# Fitting a nanobody to an acidic surface of the loader and inhibitor of G40P protein

The site on the loader and inhibitor of G40P protein posed a problem of mixed chemistry. Its helices and loops carried many carboxylates, interspersed with aromatic rings and a proline. A binder had to cover the nonpolar surfaces while compensating the neighboring charges for any water they lost.

Target sequence: MDSTEIISQLIQRRKDLHPDDPAIQEIWNEMVEVLKDNEEKTISLFNSSSKEELYWLSEIFEDLSFEFQSKKLIDCLLELQEKSPDIDMEDDILYAKESMNNDQ

Starting nanobody (VHH) sequence: QLQLVESGGGLVQAGGSLRLSCTASGSYYAIGWFRQGPGKEREFVAVIDRKEDTTYYVDSVKGRFTISRDNAKNTLYLQMNSLKSEDTAVYYCAALVKRLGELTWYWGKGTRVTVSS

All structures and outcomes here came from computational prediction, with no assay behind them. Each candidate was compared with the baseline, the best design up to that point. Numbering is sequential along each chain, and residues belong to the binder unless marked as the target's.

## Tyr56→His and Arg99→Asn

This pair ranked lower than the starting design and was dropped. Tyr56 had rested against target His18 and Pro19, while Arg99 had touched target Tyr95 and formed a salt bridge with target Glu62. The candidate could not be placed reliably. A smaller ring or the missing charge could have been responsible.

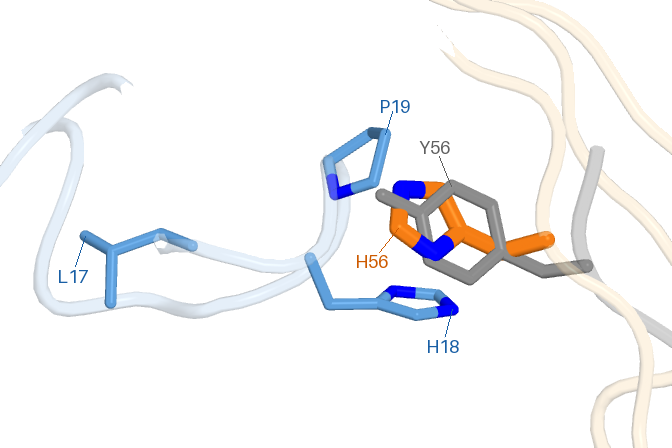
Tyr56→His is shown with the old side chain in gray, the new one in orange, and target Leu17, His18 and Pro19 in blue. These views use one predicted model apiece and draw its polar contacts as dashes; the text goes by what most predictions agree on, which may be fewer bonds.

## Glu102→Thr

Threonine left the ranking essentially unchanged and was not adopted. Glu102 had only grazed target Gln25, and its replacement found no lasting partner, although Ala30 now met target Pro19. The position appeared peripheral.

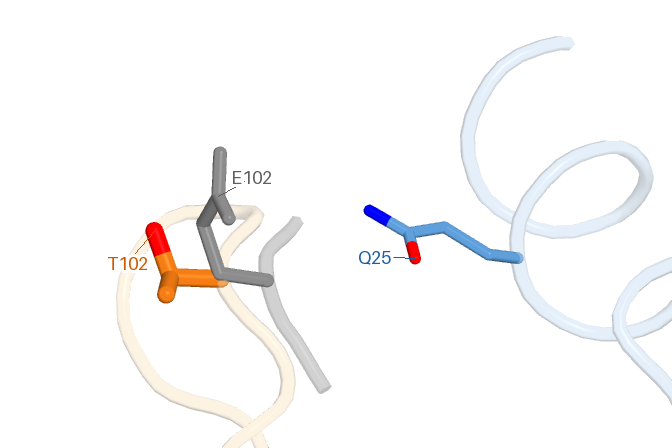
Glu102→Thr is shown beside target Gln25.

## Lys98→Met and Leu100→Tyr

The calculation disfavored this candidate, and the baseline stood. Lys98 had lain against target Trp28, hydrogen-bonded to the backbone of target Glu59 and paired with target Asp63. Leu100 had contacted target Glu62 and Phe66. No dependable pose emerged. Methionine could not supply lysine's charge, but the bulkier tyrosine may also have contributed.

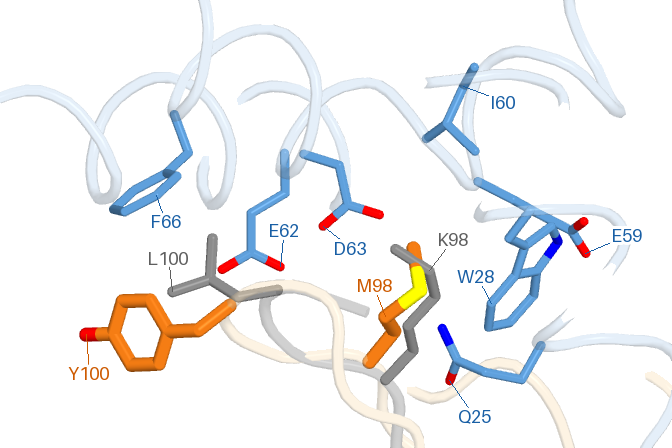
Lys98→Met and Leu100→Tyr appear among target residues including Trp28, Glu59, Glu62, Asp63 and Phe66.

## Tyr29→Phe

Phenylalanine ranked higher and entered the baseline. Tyr29 had touched target Trp28 and Glu59, with hydrogen bonds to the target's Glu59 backbone and Asp92. Phe29 instead settled against target Arg14, Pro19, Ile24 and Trp28. Ala30 also reached target Pro19, while Lys51 lost its bond to the backbone of target Asp88. Seating the ring in this largely nonpolar patch plausibly outweighed the lost hydrogen bonds.

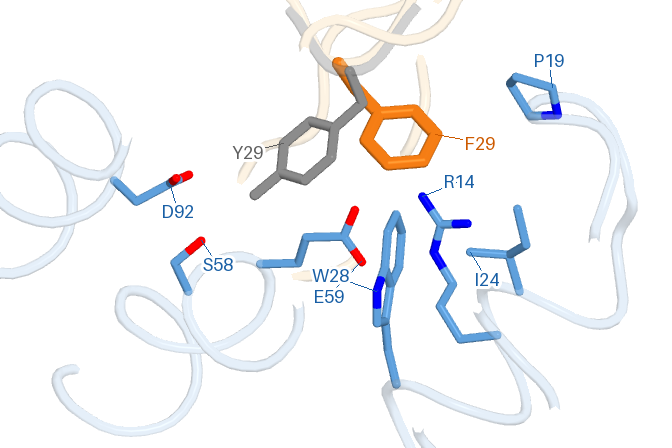
Tyr29→Phe is shown with target Arg14, Pro19, Ile24, Trp28, Ser58, Glu59 and Asp92.

## Phe29→Trp and Lys98→Met

Together these substitutions ranked far lower and were discarded. With no trustworthy pose, the cause remained uncertain. Tryptophan may have crowded the patch that held Phe29, and methionine again removed the charge facing target Asp63.

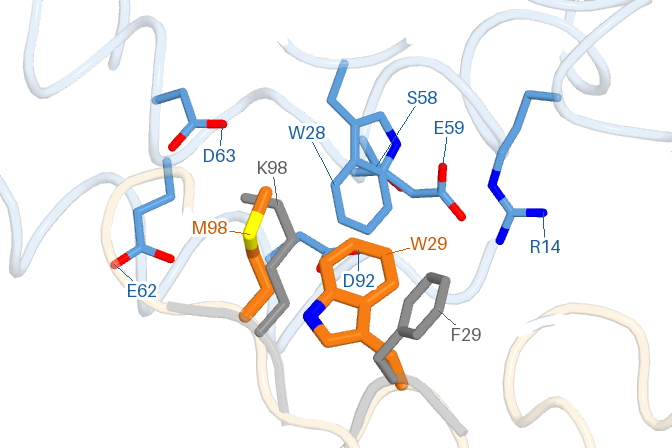
Phe29→Trp and Lys98→Met appear with target residues including Arg14, Trp28, Glu59 and Asp63.

## Asp53→Val

This candidate ranked about level with the baseline, so Asp53 stayed. The aspartate had lacked a steady partner, whereas valine touched target Tyr55 and Lys51 regained its bond to the backbone of target Asp88. The added contacts brought no evident advantage.

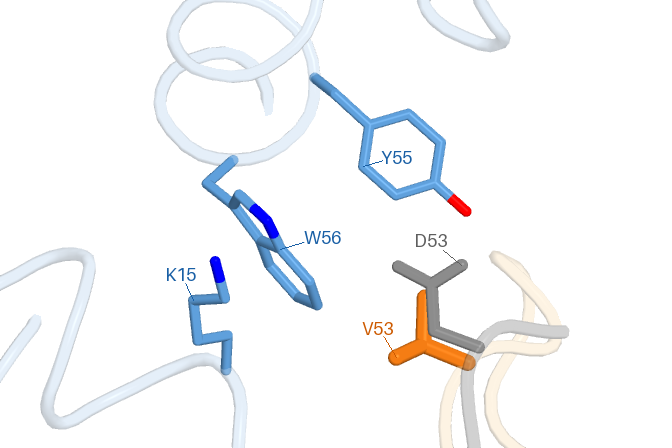
Asp53→Val is shown near target Lys15, Tyr55 and Trp56.

## Gly101→Thr

Threonine was disfavored, and glycine was retained. The Gly101 backbone had hydrogen-bonded to target Gln25 and Asp63. Thr101 kept the former bond and touched target Asn29, but lost the latter. A branched side chain probably hindered the close approach that glycine allowed.

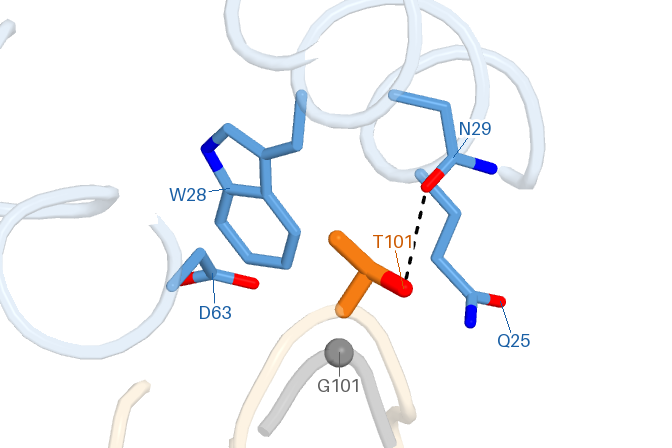
Gly101→Thr is shown with target Gln25, Trp28, Asn29 and Asp63.

## Thr54→Lys

The calculation favored lysine, which was carried forward. Thr54 had made no steady contact, but Lys54 formed a salt bridge with target Asp16 and a hydrogen bond to the backbone of target Lys15. Nearby, a backbone bond to target Tyr55 passed from Lys51 to Glu52. The long cationic side chain apparently extended the interface to an unused carboxylate.

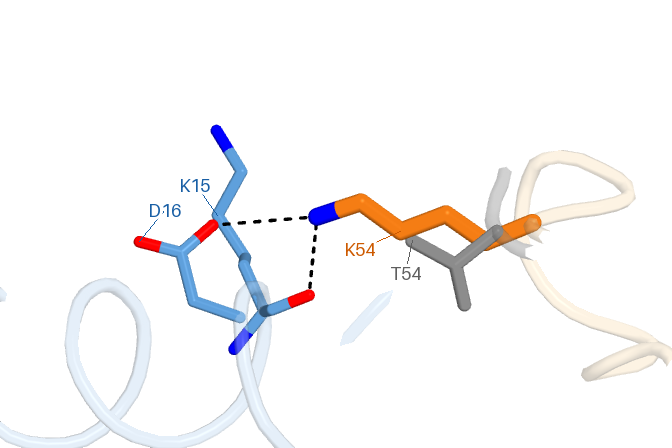
Thr54→Lys is shown beside target Lys15 and Asp16.

## Leu96→Phe and Leu100→Ile

This pair was strongly disfavored and set aside. Leu96 had brushed target Pro19, while Phe96 found no stable contact. Ile100 lay against target Glu62, Asp63 and Phe66 but lacked leucine's backbone bond to that glutamate.

Although Ser27 gained a bond to target Tyr95, Lys54 lost its salt bridge, Gly101 lost its bond to target Gln25, and Asp49 approached the like charge of target Glu59. The pattern suggested a wider shift in fit, attributable to neither substitution alone.

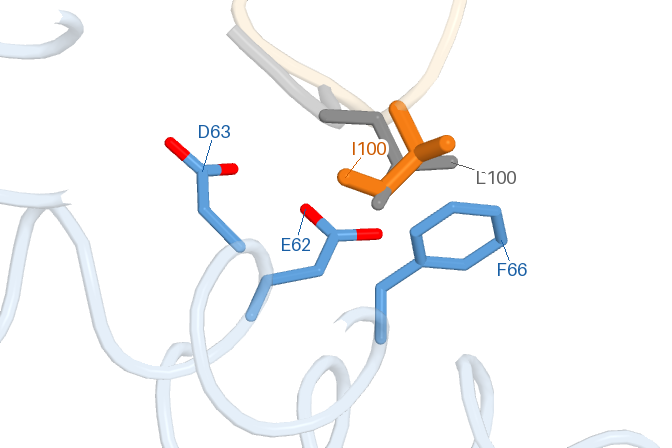
Leu100→Ile is shown with target Glu62, Asp63 and Phe66.

## Thr55→Ala

Alanine ranked lower, leaving the baseline unchanged. Neither residue contacted the target steadily. Lys54 lost its bond to the backbone of target Lys15, while Lys51 gained polar contacts with target Tyr55, Asp88 and Asp92. These opposing changes did not clearly explain the result.

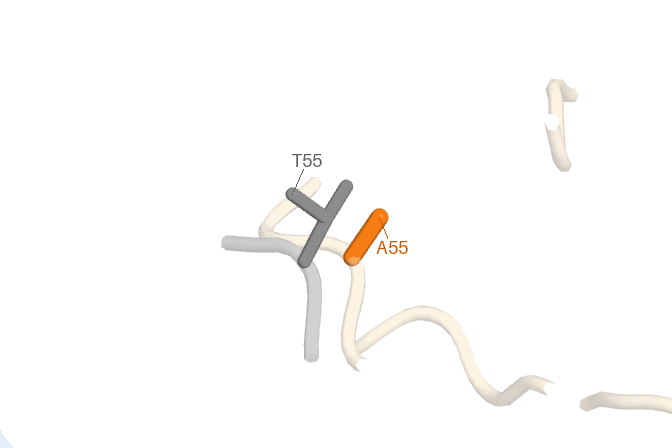
Thr55→Ala is shown with no target residue close enough to draw.

## Asp49→Ala and Lys51→Tyr

The ranking hardly moved, and neither substitution was kept. Ala49 gave up a salt bridge with target Arg14 and only skimmed target Pro19. Tyr51 preserved packing against target Tyr55 and Trp56 without lysine's hydrogen bonds, and Phe29 lost some packing. The contacts did not reveal why these losses were tolerated.

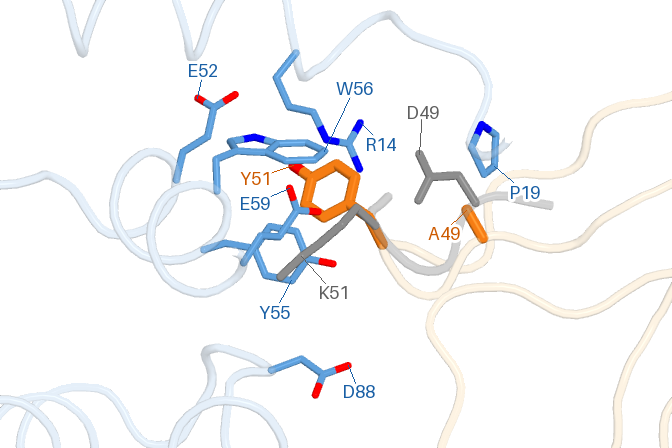
Asp49→Ala and Lys51→Tyr appear with target residues including Arg14, Pro19, Tyr55, Trp56 and Glu59.

## Glu52→Ser and Leu96→Lys

This candidate ranked higher and became the baseline. Where leucine had scarcely reached target Pro19, Lys96 hydrogen-bonded to that residue's backbone and paired with target Asp20. Ser52 still touched target Trp56. The backbone bond to target Tyr55 returned from position 52 to Lys51, which also engaged target Asp88 and Asp92. Both substitutions made the binder more positive, which probably suited the acidic surface, but their contributions were not separated.

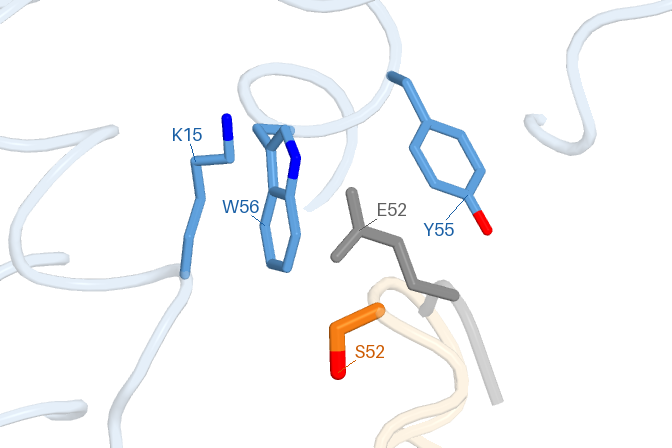
Glu52→Ser is shown with target Lys15, Tyr55 and Trp56.

## Ser52→Asp and Arg99→Leu

The calculation placed this pair far below the baseline, and it was dropped. Ser52 had contacted target Trp56, and Arg99 had bridged target Glu62 and Glu98 while lying on target Tyr95. No reliable pose was obtained. Adding an acid and removing a cation may both have worsened the charge match.

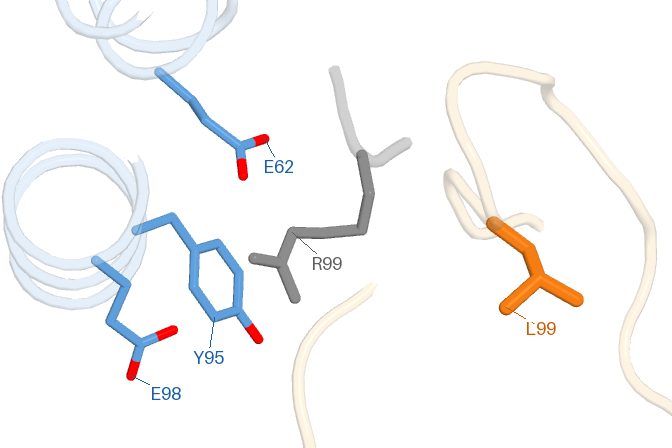
Arg99→Leu, laid onto the earlier design's pose, is shown with target Glu62, Tyr95 and Glu98.

## Ala30→Ser and Thr55→Ala

The combination was favored, and both substitutions were carried forward. Ser30 touched target Pro19 as alanine had, and position 55 still lacked a steady partner, so the contacts offered no explanation. Thr55→Ala alone had ranked lower, but on an earlier baseline, so serine could not be given sole credit.

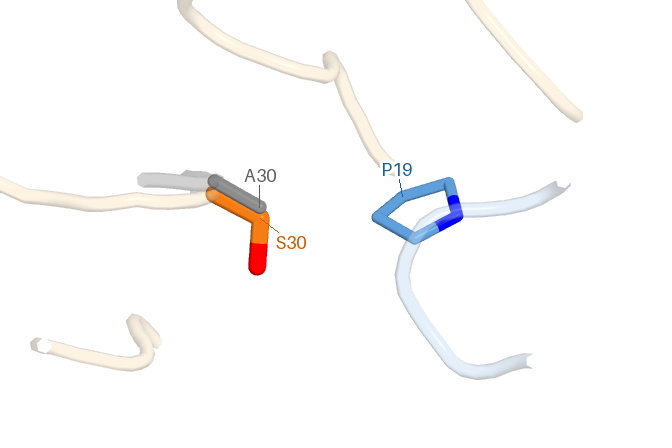
Ala30→Ser is shown beside target Pro19.

## Phe29→Trp and Lys54→Tyr

This candidate ranked much lower and was not retained. Trp29 stayed against target Pro19, Ile24 and Trp28, exchanging contact with target Arg14 for a hydrogen bond to target Glu59. Tyr54 forfeited the salt bridge to target Asp16, and Ser30 and Ser52 lost their packing. The larger ring, the missing charge or both could have caused the decline.

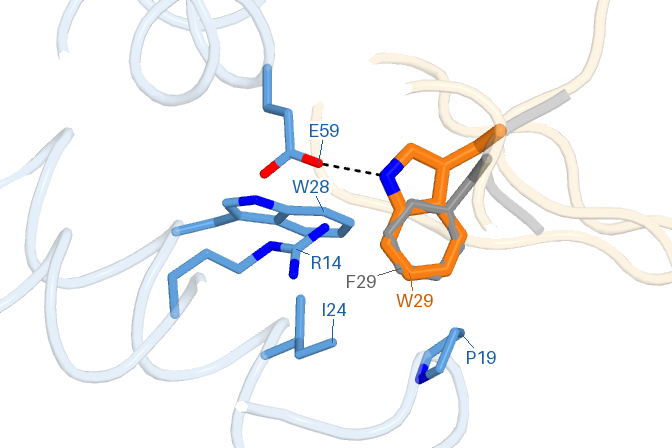
Phe29→Trp is shown with target Arg14, Pro19, Ile24, Trp28 and Glu59.

## Leu100→Lys

Lysine made little difference to the ranking, and Leu100 remained. Packing against target Glu62 and Phe66 disappeared, but the backbone bond to that glutamate survived, and Trp105 reached target Asp20. The backbone contact may have mattered more here than the side-chain packing.

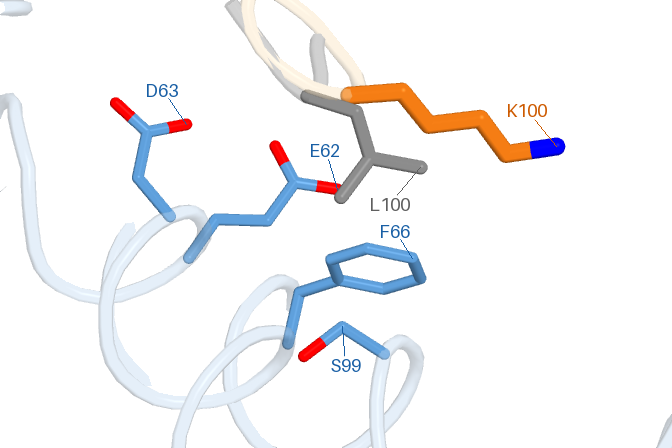
Leu100→Lys is shown with target Glu62, Asp63, Phe66 and Ser99.

## Phe29→Tyr

The reversion was neither favored nor disfavored, so Phe29 stayed. Unlike the starting tyrosine, this one occupied the patch of target Pro19, Ile24 and Trp28, though without phenylalanine's contact to target Arg14. It hydrogen-bonded to the backbone of target Pro19 as Lys96 lost its own bond there. The earlier gain therefore probably reflected where the ring sat more than the absence of a hydroxyl.

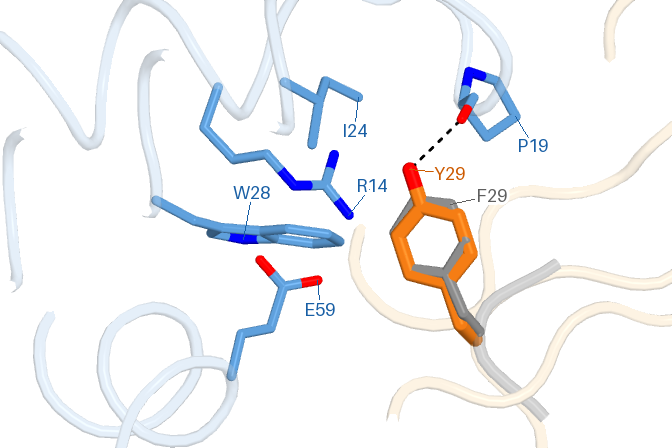
Phe29→Tyr is shown with target Arg14, Pro19, Ile24, Trp28 and Glu59.

## The resulting design and the target's preferences

The best design combined Tyr29→Phe, Ala30→Ser, Glu52→Ser, Thr54→Lys, Thr55→Ala and Leu96→Lys. It ranked far higher than the start, and its interface was predicted with confidence.

Final sequence: QLQLVESGGGLVQAGGSLRLSCTASGSYFSIGWFRQGPGKEREFVAVIDRKSDKAYYVDSVKGRFTISRDNAKNTLYLQMNSLKSEDTAVYYCAAKVKRLGELTWYWGKGTRVTVSS

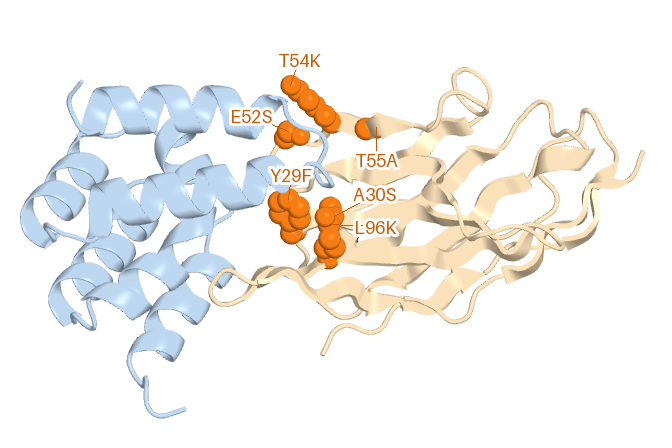
The final complex is shown with the target in pale blue, the binder in pale orange and the side chains that differ from the start as orange spheres.

The predictions favored a nonpolar center surrounded by long cationic side chains. Phenylalanine at position 29, or a similarly seated tyrosine, covered target Pro19, Ile24 and Trp28, with further packing from Tyr56 and Leu103. Around it, Lys54 met target Asp16, Lys96 met target Asp20, Lys98 met target Asp63, and Arg99 met target Glu62 and Glu98. Arg50 and Lys51 paired with target Asp88 and Asp92, although tyrosine at 51 was tolerated alongside Ala49. Backbone hydrogen bonds held the loop at positions 100 and 101, with leucine or lysine acceptable at the first and glycine preferred to threonine at the second.

The predictions disfavored candidates that removed the charge at 54, 98 or 99, placed tryptophan at 29, or combined Phe96 with Ile100. Each of these cautions came from paired substitutions, so the cost of any one change remained uncertain.